The target is a bacterial rhodanese-related sulfurtransferase.

Target sequence: MKNLALRLQALLIELSDGEWEHGAGITIENIDNPGWSIRLALTGTPLSELKVDEVFHDRSDFDWIHARVASRAPDKILEITCGPNNLEEAFTLFFQLLAPHLGVLQDLD

Starting nanobody binder, numbered sequentially along its chain: QVQLQESGGGLVQPGGSLRLSCAASGLYFSLHDVSWYRQAPGKERELVATTNRIGSKIQYADSVKGRFTISRDNAKNTVSLQMNSLKPEDTAVYYCNLELISSSDDDQYWGQGTQVTVSS

Co-folded model of the target and the binder:
Amino acid sequence: MKNLALRLQALLIELSDGEWEHGAGITIENIDNPGWSIRLALTGTPLSELKVDEVFHDRSDFDWIHARVASRAPDKILEITCGPNNLEEAFTLFFQLLAPHLGVLQDLD
Amino acid sequence: QVQLQESGGGLVQPGGSLRLSCAASGLYFSLHDVSWYRQAPGKERELVATTNRIGSKIQYADSVKGRFTISRDNAKNTVSLQMNSLKPEDTAVYYCNLELISSSDDDQYWGQGTQVTVSS
Repeated sequence: MKNLALRLQALLIELSDGEWEHGAGITIENIDNPGWSIRLALTGTPLSELKVDEVFHDRSDFDWIHARVASRAPDKILEITCGPNNLEEAFTLFFQLLAPHLGVLQDLD
Repeated sequence: QVQLQESGGGLVQPGGSLRLSCAASGLYFSLHDVSWYRQAPGKERELVATTNRIGSKIQYADSVKGRFTISRDNAKNTVSLQMNSLKPEDTAVYYCNLELISSSDDDQYWGQGTQVTVSS
């Protein structure tokens, strides 16, 4: 992913409004299967109405990716999870989903 | 629609064996951690066995370790619990549970349960 750090910085700055960053914000962590999780809180942001068709590509035990918006009223979270070697694929999908809705990310393309 | 159906319960004598099965539909089975729970009358529901997506991390309750074996078949969307050397204290309703990988909370699904009775 080209300019990953810059894209993450732009995202944090754009979404921070004095409240969003004190909640769930953005989280990147390993998971116990093994793999990675990327989560983004959408509630209270310009992305609160983001629609994502659920995606699951299950190619092998260690090669997979899943994406969805999890809705637990009133909260919405964009969640992408993936296998241990799929982190670049996960960030590519993550920013592909966000860029149409956030001009600051389009400027980095 | 998500459906979980347990089967394989019944009445068995102490020292006997049973194999429970749980068939899942309407979800991405391989994307879930899978567990068996049991609940005896007047007791809280307790974890019996759990396995991760690929079967590489398996945990058992101490009371069943060495007697029970959990296994999953992602191609057939099933999980099984082989129960050997059964004891009267294993008498309970057994439930399968599916939890979405990396879910921090309530993305869980439960079966209706299957009764296991171990009695002379």

All structures and binding effects described here are computed predictions, not measurements.

## Round 1: I54H, S104E, D107Y

The binder's Ile54, in CDR2, rests against target Asp61 and Phe62. In CDR3, Ser104 grazes target Arg39 and Arg72, and Asp107 forms a salt bridge with target Arg68. What these substitutions do to predicted binding is weaken it.

His54 retains only Asp61, Glu104 finds no steady partner, and Tyr107 lies against Arg68 and Arg72 without a charge to offer. Binder Lys57 also loses its salt bridge to target Asp32. The lost charge pairs may contribute, and the parent sequence stays.

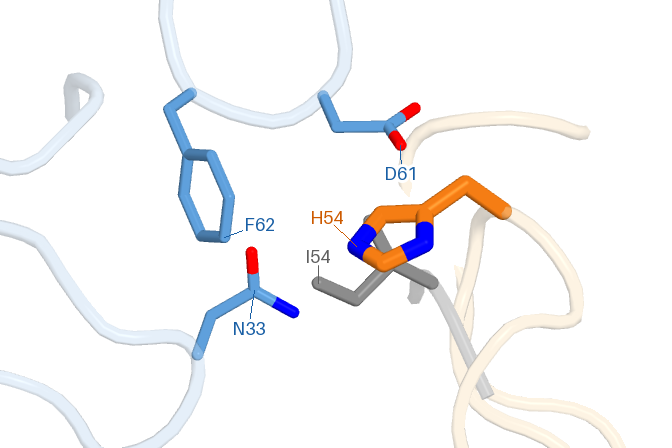
I54H beside target Asn33, Asp61 and Phe62, with the old side chain gray, the new one orange and target residues blue. In every panel, a dashed line is a polar contact in that particular model; the discussion ignores those that don't recur across predictions.

## Round 2: Y28L, S30R, L31Y

In CDR1, Tyr28 contacts target Glu54 and Phe56, Ser30 hydrogen-bonds to target Asp58, and Leu31 sits against target Phe56, Trp64 and His66. Carrying all three substitutions, the binder forms a far weaker predicted interaction than the parent sequence.

No reliable binding orientation emerges. Two enlarged side chains may crowd this largely aromatic surface.

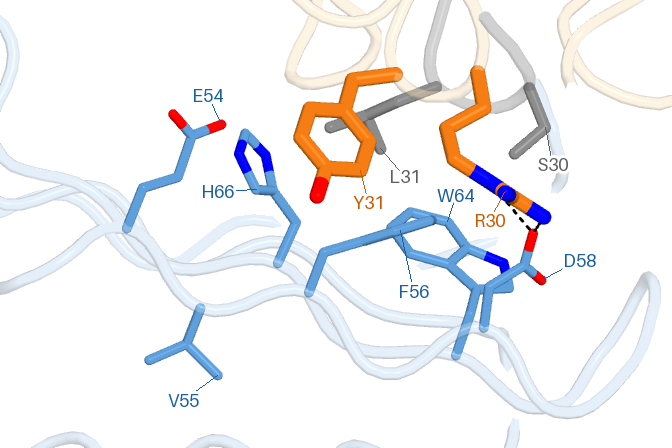
L31Y and S30R near target Phe56, Asp58, Trp64 and His66.

## Round 3: I54A

This substitution trims the isoleucine touching target Asp61 and Phe62 to a methyl group. Scoring I54A suggests essentially unchanged binding.

Ala54 keeps Asp61 and loses Phe62, so isoleucine's bulk appears dispensable. The parent sequence is retained.

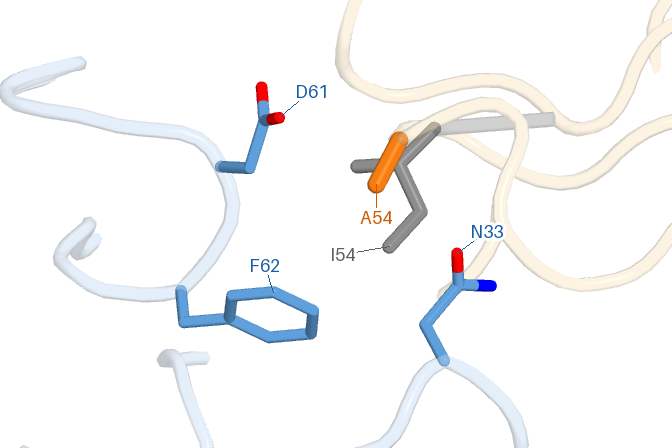
I54A beside target Asn33, Asp61 and Phe62.

## Round 4: S30L

Leucine replaces the binder serine that hydrogen-bonds to target Asp58. The predicted outcome for binding is a decline.

Leu30 touches target Phe56 and Asp58 but has no hydroxyl to donate a hydrogen bond. Nonpolar contact seems a poor exchange beside a carboxylate, and Ser30 stays.

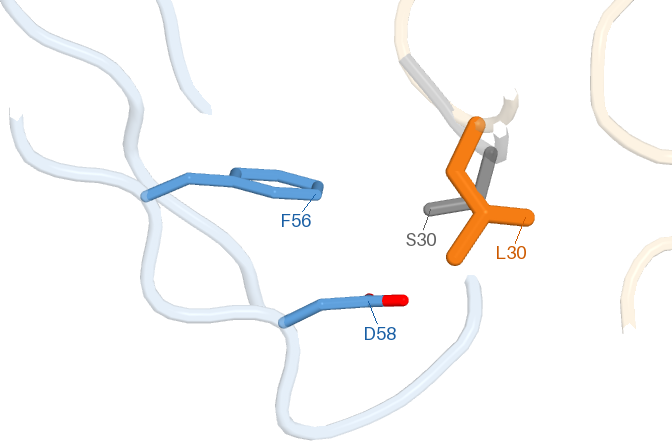
S30L beside target Phe56 and Asp58.

## Round 5: K57R

Lys57, in CDR2, lies against target Asp32 and forms a salt bridge with it. Bearing K57R, the binder is predicted to bind with about the same strength.

Arginine preserves both interactions, suggesting that either positive side chain serves. Elsewhere, binder Arg53 gains a hydrogen bond to target Asp61's backbone, while binder Asp105 loses its salt bridge to target Arg72. The parent sequence stands.

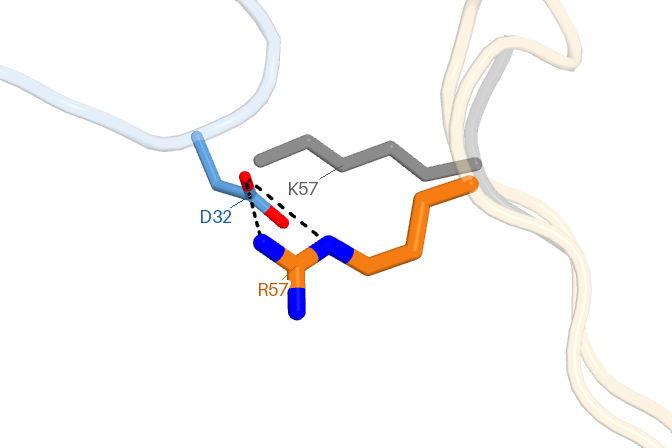
K57R beside target Asp32.

## Round 6: D33S, R53Q, S102N

The binder's Asp33 brushes target Asn33, and its Ser102 lightly touches target Ser37, Arg39, Glu79 and Thr81. Arg53, in CDR2, pairs with target Asp58, lies against Trp64, hydrogen-bonds to Ser60's backbone and uses its own backbone to bond to Asn33. In predicted binding, the advantage goes to the parent sequence.

Asn102 gains hydrogen bonds to target Ser37 and Arg39, but Gln53 touches only Asn33, Ser33 has no steady contact, and binder Asp105 leaves target Arg72. Losing the arginine's network plausibly outweighs the gains.

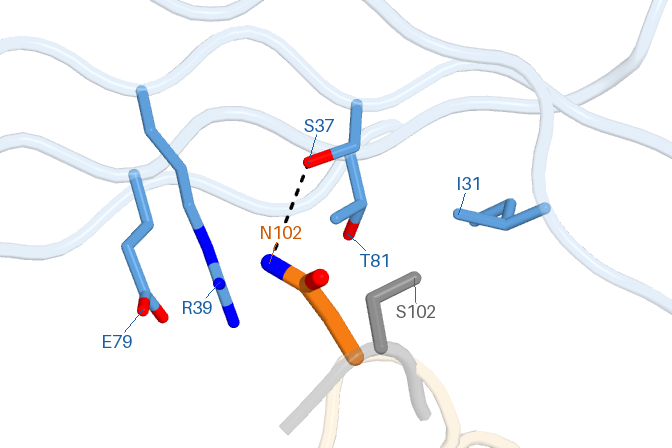
S102N among target Ser37, Arg39, Glu79 and Thr81.

## Round 7: L31E, I54L

Binder Leu31 meets the rings of target Phe56, Trp64 and His66, while Ile54 meets target Asp61 and Phe62. What this pair does to predicted binding is weaken it greatly.

The complex cannot be modelled with confidence. Burying a carboxylate against aromatic rings is probably costly, although L31E is not tested alone.

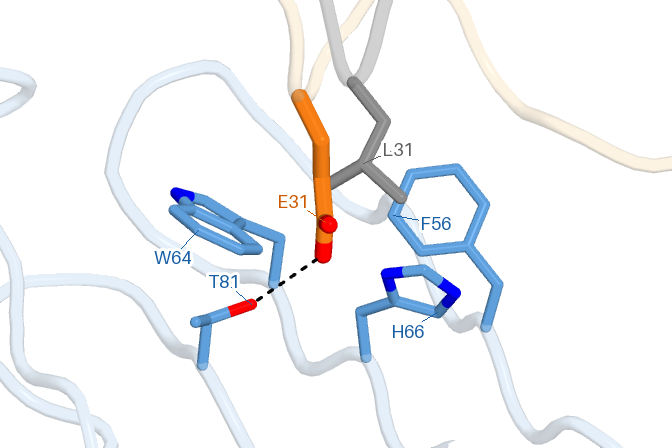
L31E facing target Phe56, Trp64 and His66.

## Round 8: Y28R, I54K, L100T

Binder Tyr28 lies on target Glu54 and Phe56, Ile54 on Asp61 and Phe62, and CDR3's Leu100 just reaches Arg68. Carrying these substitutions, the binder forms a much weaker predicted interaction than the parent sequence.

Its placement becomes uncertain. Positive charges near acidic residues might seem suitable, but both replace side chains that cover a target phenylalanine, which may matter more.

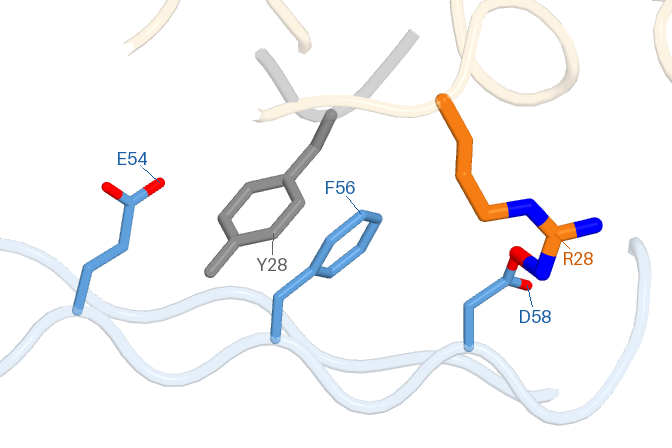
Y28R near target Glu54, Phe56 and Asp58.

## Round 9: S103M, D107E

In CDR3, Ser103 only skims target Arg72, and Asp107 pairs with target Arg68. Scoring the two substitutions suggests better binding.

Met103 spreads across target Ile31, Ser37 and Arg39, and its backbone hydrogen-bonds to Glu79. Glu107 keeps the Arg68 salt bridge. Binder Ser104 and Arg53 gain hydrogen bonds to target Glu79 and Asp61's backbone, respectively, while binder Asp105 loses its Arg72 salt bridge. Methionine's flexible reach over the target's strands is a plausible explanation, though neither substitution is isolated. This variant becomes the parent sequence.

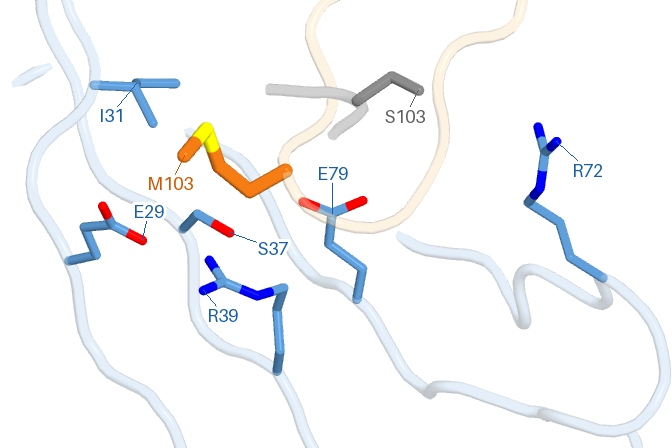
S103M among target Ile31, Ser37, Arg39 and Glu79.

## Round 10: S30G, S102G

Glycine replaces two binder serines: Ser30, hydrogen-bonded to target Asp58, and Ser102, now bonded to target Arg68 and Glu79. The predicted outcome for binding is a decline.

Those bonds disappear, and binder Met103 loses target Ser37 and Arg39, although Ile101 gains contact with target Trp64. Missing hydroxyls and looser loops could both contribute.

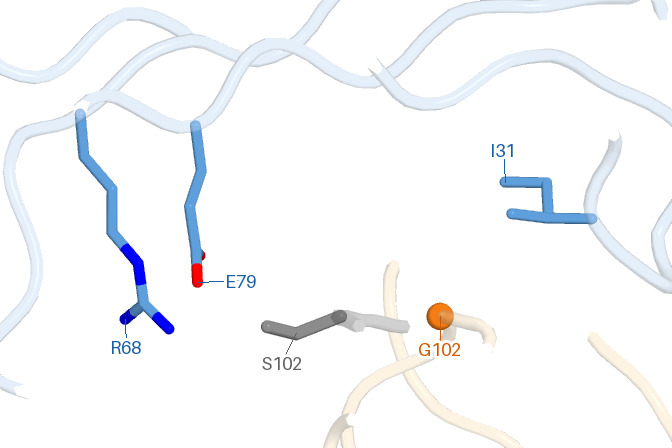
S102G near target Ile31, Arg68 and Glu79.

## Round 11: L100V, I101F, D106P

Within CDR3, Leu100 grazes target Arg68, Ile101 rests on target Asn33, and Asp106 pairs with target Arg72. Bearing these substitutions, the binder is predicted to bind far less strongly.

No dependable arrangement is found. Proline removes a charge and restricts the backbone, and phenylalanine adds bulk, so either might disturb the loop.

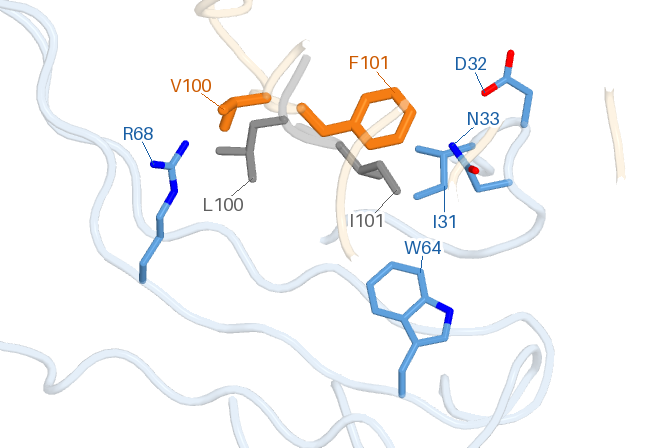
I101F and L100V, overlaid on the parent's pose, near target Asn33, Trp64 and Arg68.

## Round 12: N52E, I54F

In CDR2, Asn52 lightly touches target Asp32 and Asn33, and Ile54 contacts target Asp61 and Phe62. Predicted binding favors the parent sequence by a wide margin.

The variant has no well-defined docking position. Glu52 may repel Asp32, or Phe54 may be too large for this site.

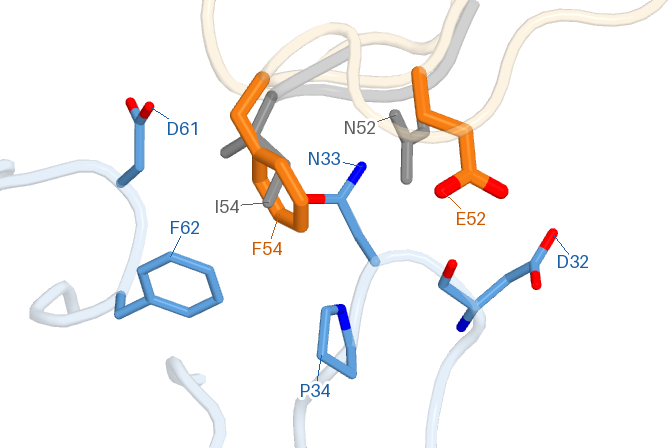
I54F and N52E near target Asp32, Asn33, Asp61 and Phe62.

## Round 13: S104A

The binder's Ser104 touches target Ile77 and hydrogen-bonds to Glu79. What S104A does to predicted binding is strengthen it.

Ala104 sits against both residues. The contacts alone do not explain the gain, but a methyl group may suit Ile77 better than a hydroxyl that must shed water to bind. S104A joins the parent sequence.

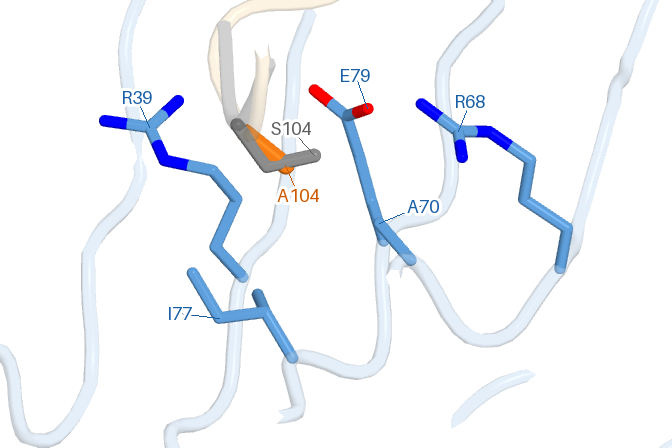
S104A near target Arg68, Ile77 and Glu79.

## Round 14: I54M, I101V

Binder Ile54 contacts target Asp61 and Phe62, and Ile101 contacts target Asn33. Carrying both substitutions, the binder forms a weaker predicted interaction than the parent sequence.

Met54 keeps its neighbors and adds target Pro34, while Val101 still touches Asn33. These contacts leave the decline unexplained.

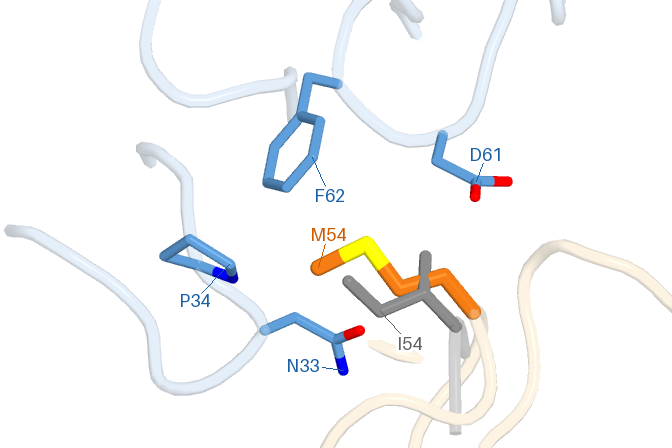
I54M beside target Pro34, Asp61 and Phe62.

## Round 15: R53Q

Binder Arg53 pairs with target Asp58, lies on Trp64, and hydrogen-bonds to Asn33 and the backbones of Ser60 and Asp61. Scoring R53Q suggests poorer binding.

Only the Trp64 contact survives. Shorter, neutral glutamine apparently cannot replace a guanidinium group that serves several acceptors at once, supporting the reading of round 6.

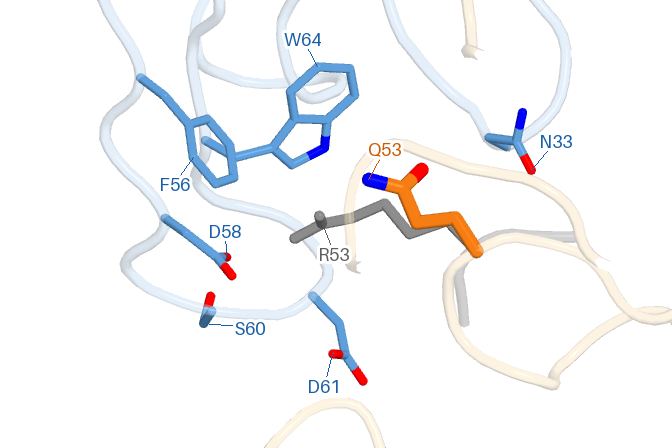
R53Q among target Asn33, Asp58, Ser60, Asp61 and Trp64.

## Round 16: L31V, V34A, I54A

Three binder side chains shrink: Leu31 against target Phe56, Trp64 and His66, Ile54 against target Asp61 and Phe62, and CDR1's Val34, which has no steady target contact. The predicted outcome for binding is an improvement.

Val31 and Ala54 keep the same partners. Binder Asn52 gains a hydrogen bond to target Asn33's backbone, while Asp105 loses contact with target Arg72. Smaller side chains may let the loops settle closer, but I54A alone was neutral earlier, and no single substitution can be credited. All three enter the parent sequence.

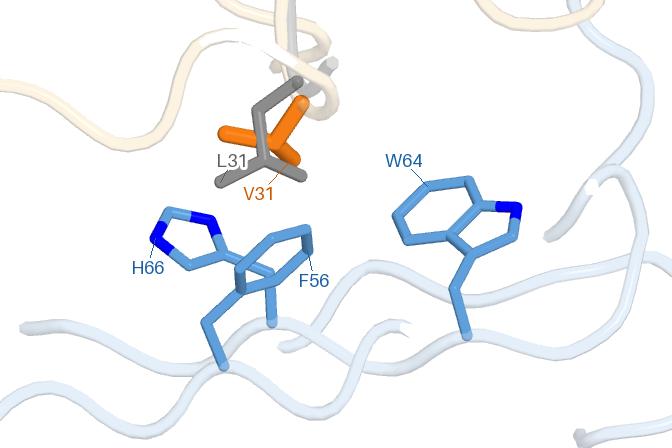
L31V facing target Phe56, Trp64 and His66.

## Round 17: S30Y, V31L, R53H

Binder Ser30 and Arg53 both engage target Asp58, with Arg53 also bonding to nearby backbone, and Val31 meets target Phe56, Trp64 and His66. Bearing these substitutions, the binder is predicted to bind much less strongly.

No trustworthy complex results. Leucine was accommodated at position 31 before, so replacing both partners of Asp58 is the likelier cause.

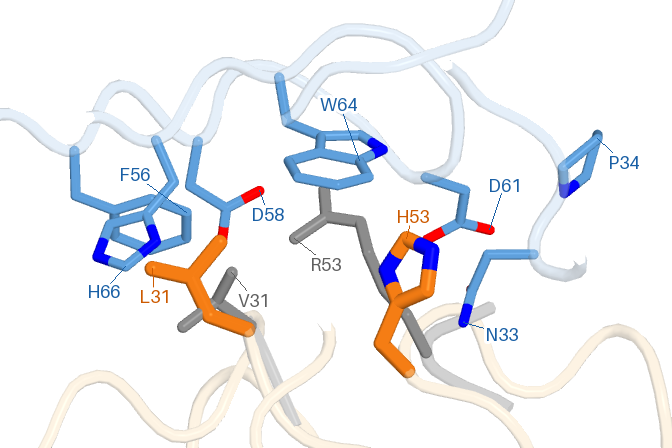
R53H and V31L, overlaid on the parent's pose, near target Phe56, Asp58, Trp64 and His66.

## What the predictions favor

The best design comes from round 16 and carries L31V, V34A, I54A, S103M, S104A and D107E. It has a confidently modelled interface and far better predicted binding than the starting nanobody.

Final sequence: QVQLQESGGGLVQPGGSLRLSCAASGLYFSVHDASWYRQAPGKERELVATTNRAGSKIQYADSVKGRFTISRDNAKNTVSLQMNSLKPEDTAVYYCNLELISMADDEQYWGQGTQVTVSS

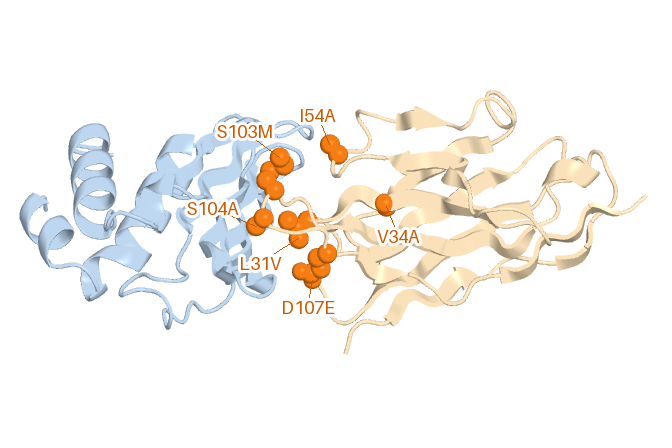
The final complex, with the target pale blue, the binder pale orange and side chains that differ from the start as orange spheres.

The predictions favor a small hydrogen-bond donor at binder position 30 and arginine at 53, both engaging target Asp58. Beside them, Tyr28 and a compact aliphatic residue at 31 cover the target's aromatic patch around Phe56 and Trp64. Alanine suffices at 54, and either lysine or arginine at 57 complements target Asp32.

In CDR3, the favored combination is Ser102 bonding to target Arg68 and Glu79, Met103 lying across Ile31, Ser37 and Arg39, Ala104 against Ile77, and acidic residues at 105 and 107 pairing with Arg68.

The clearest things to avoid are leucine at 30 and glutamine at 53, each unfavorable alone. Charged or aromatic replacements at 31 and 54, loss of Tyr28 and proline at 106 also accompany poorer predicted binding, though only in combination with other substitutions.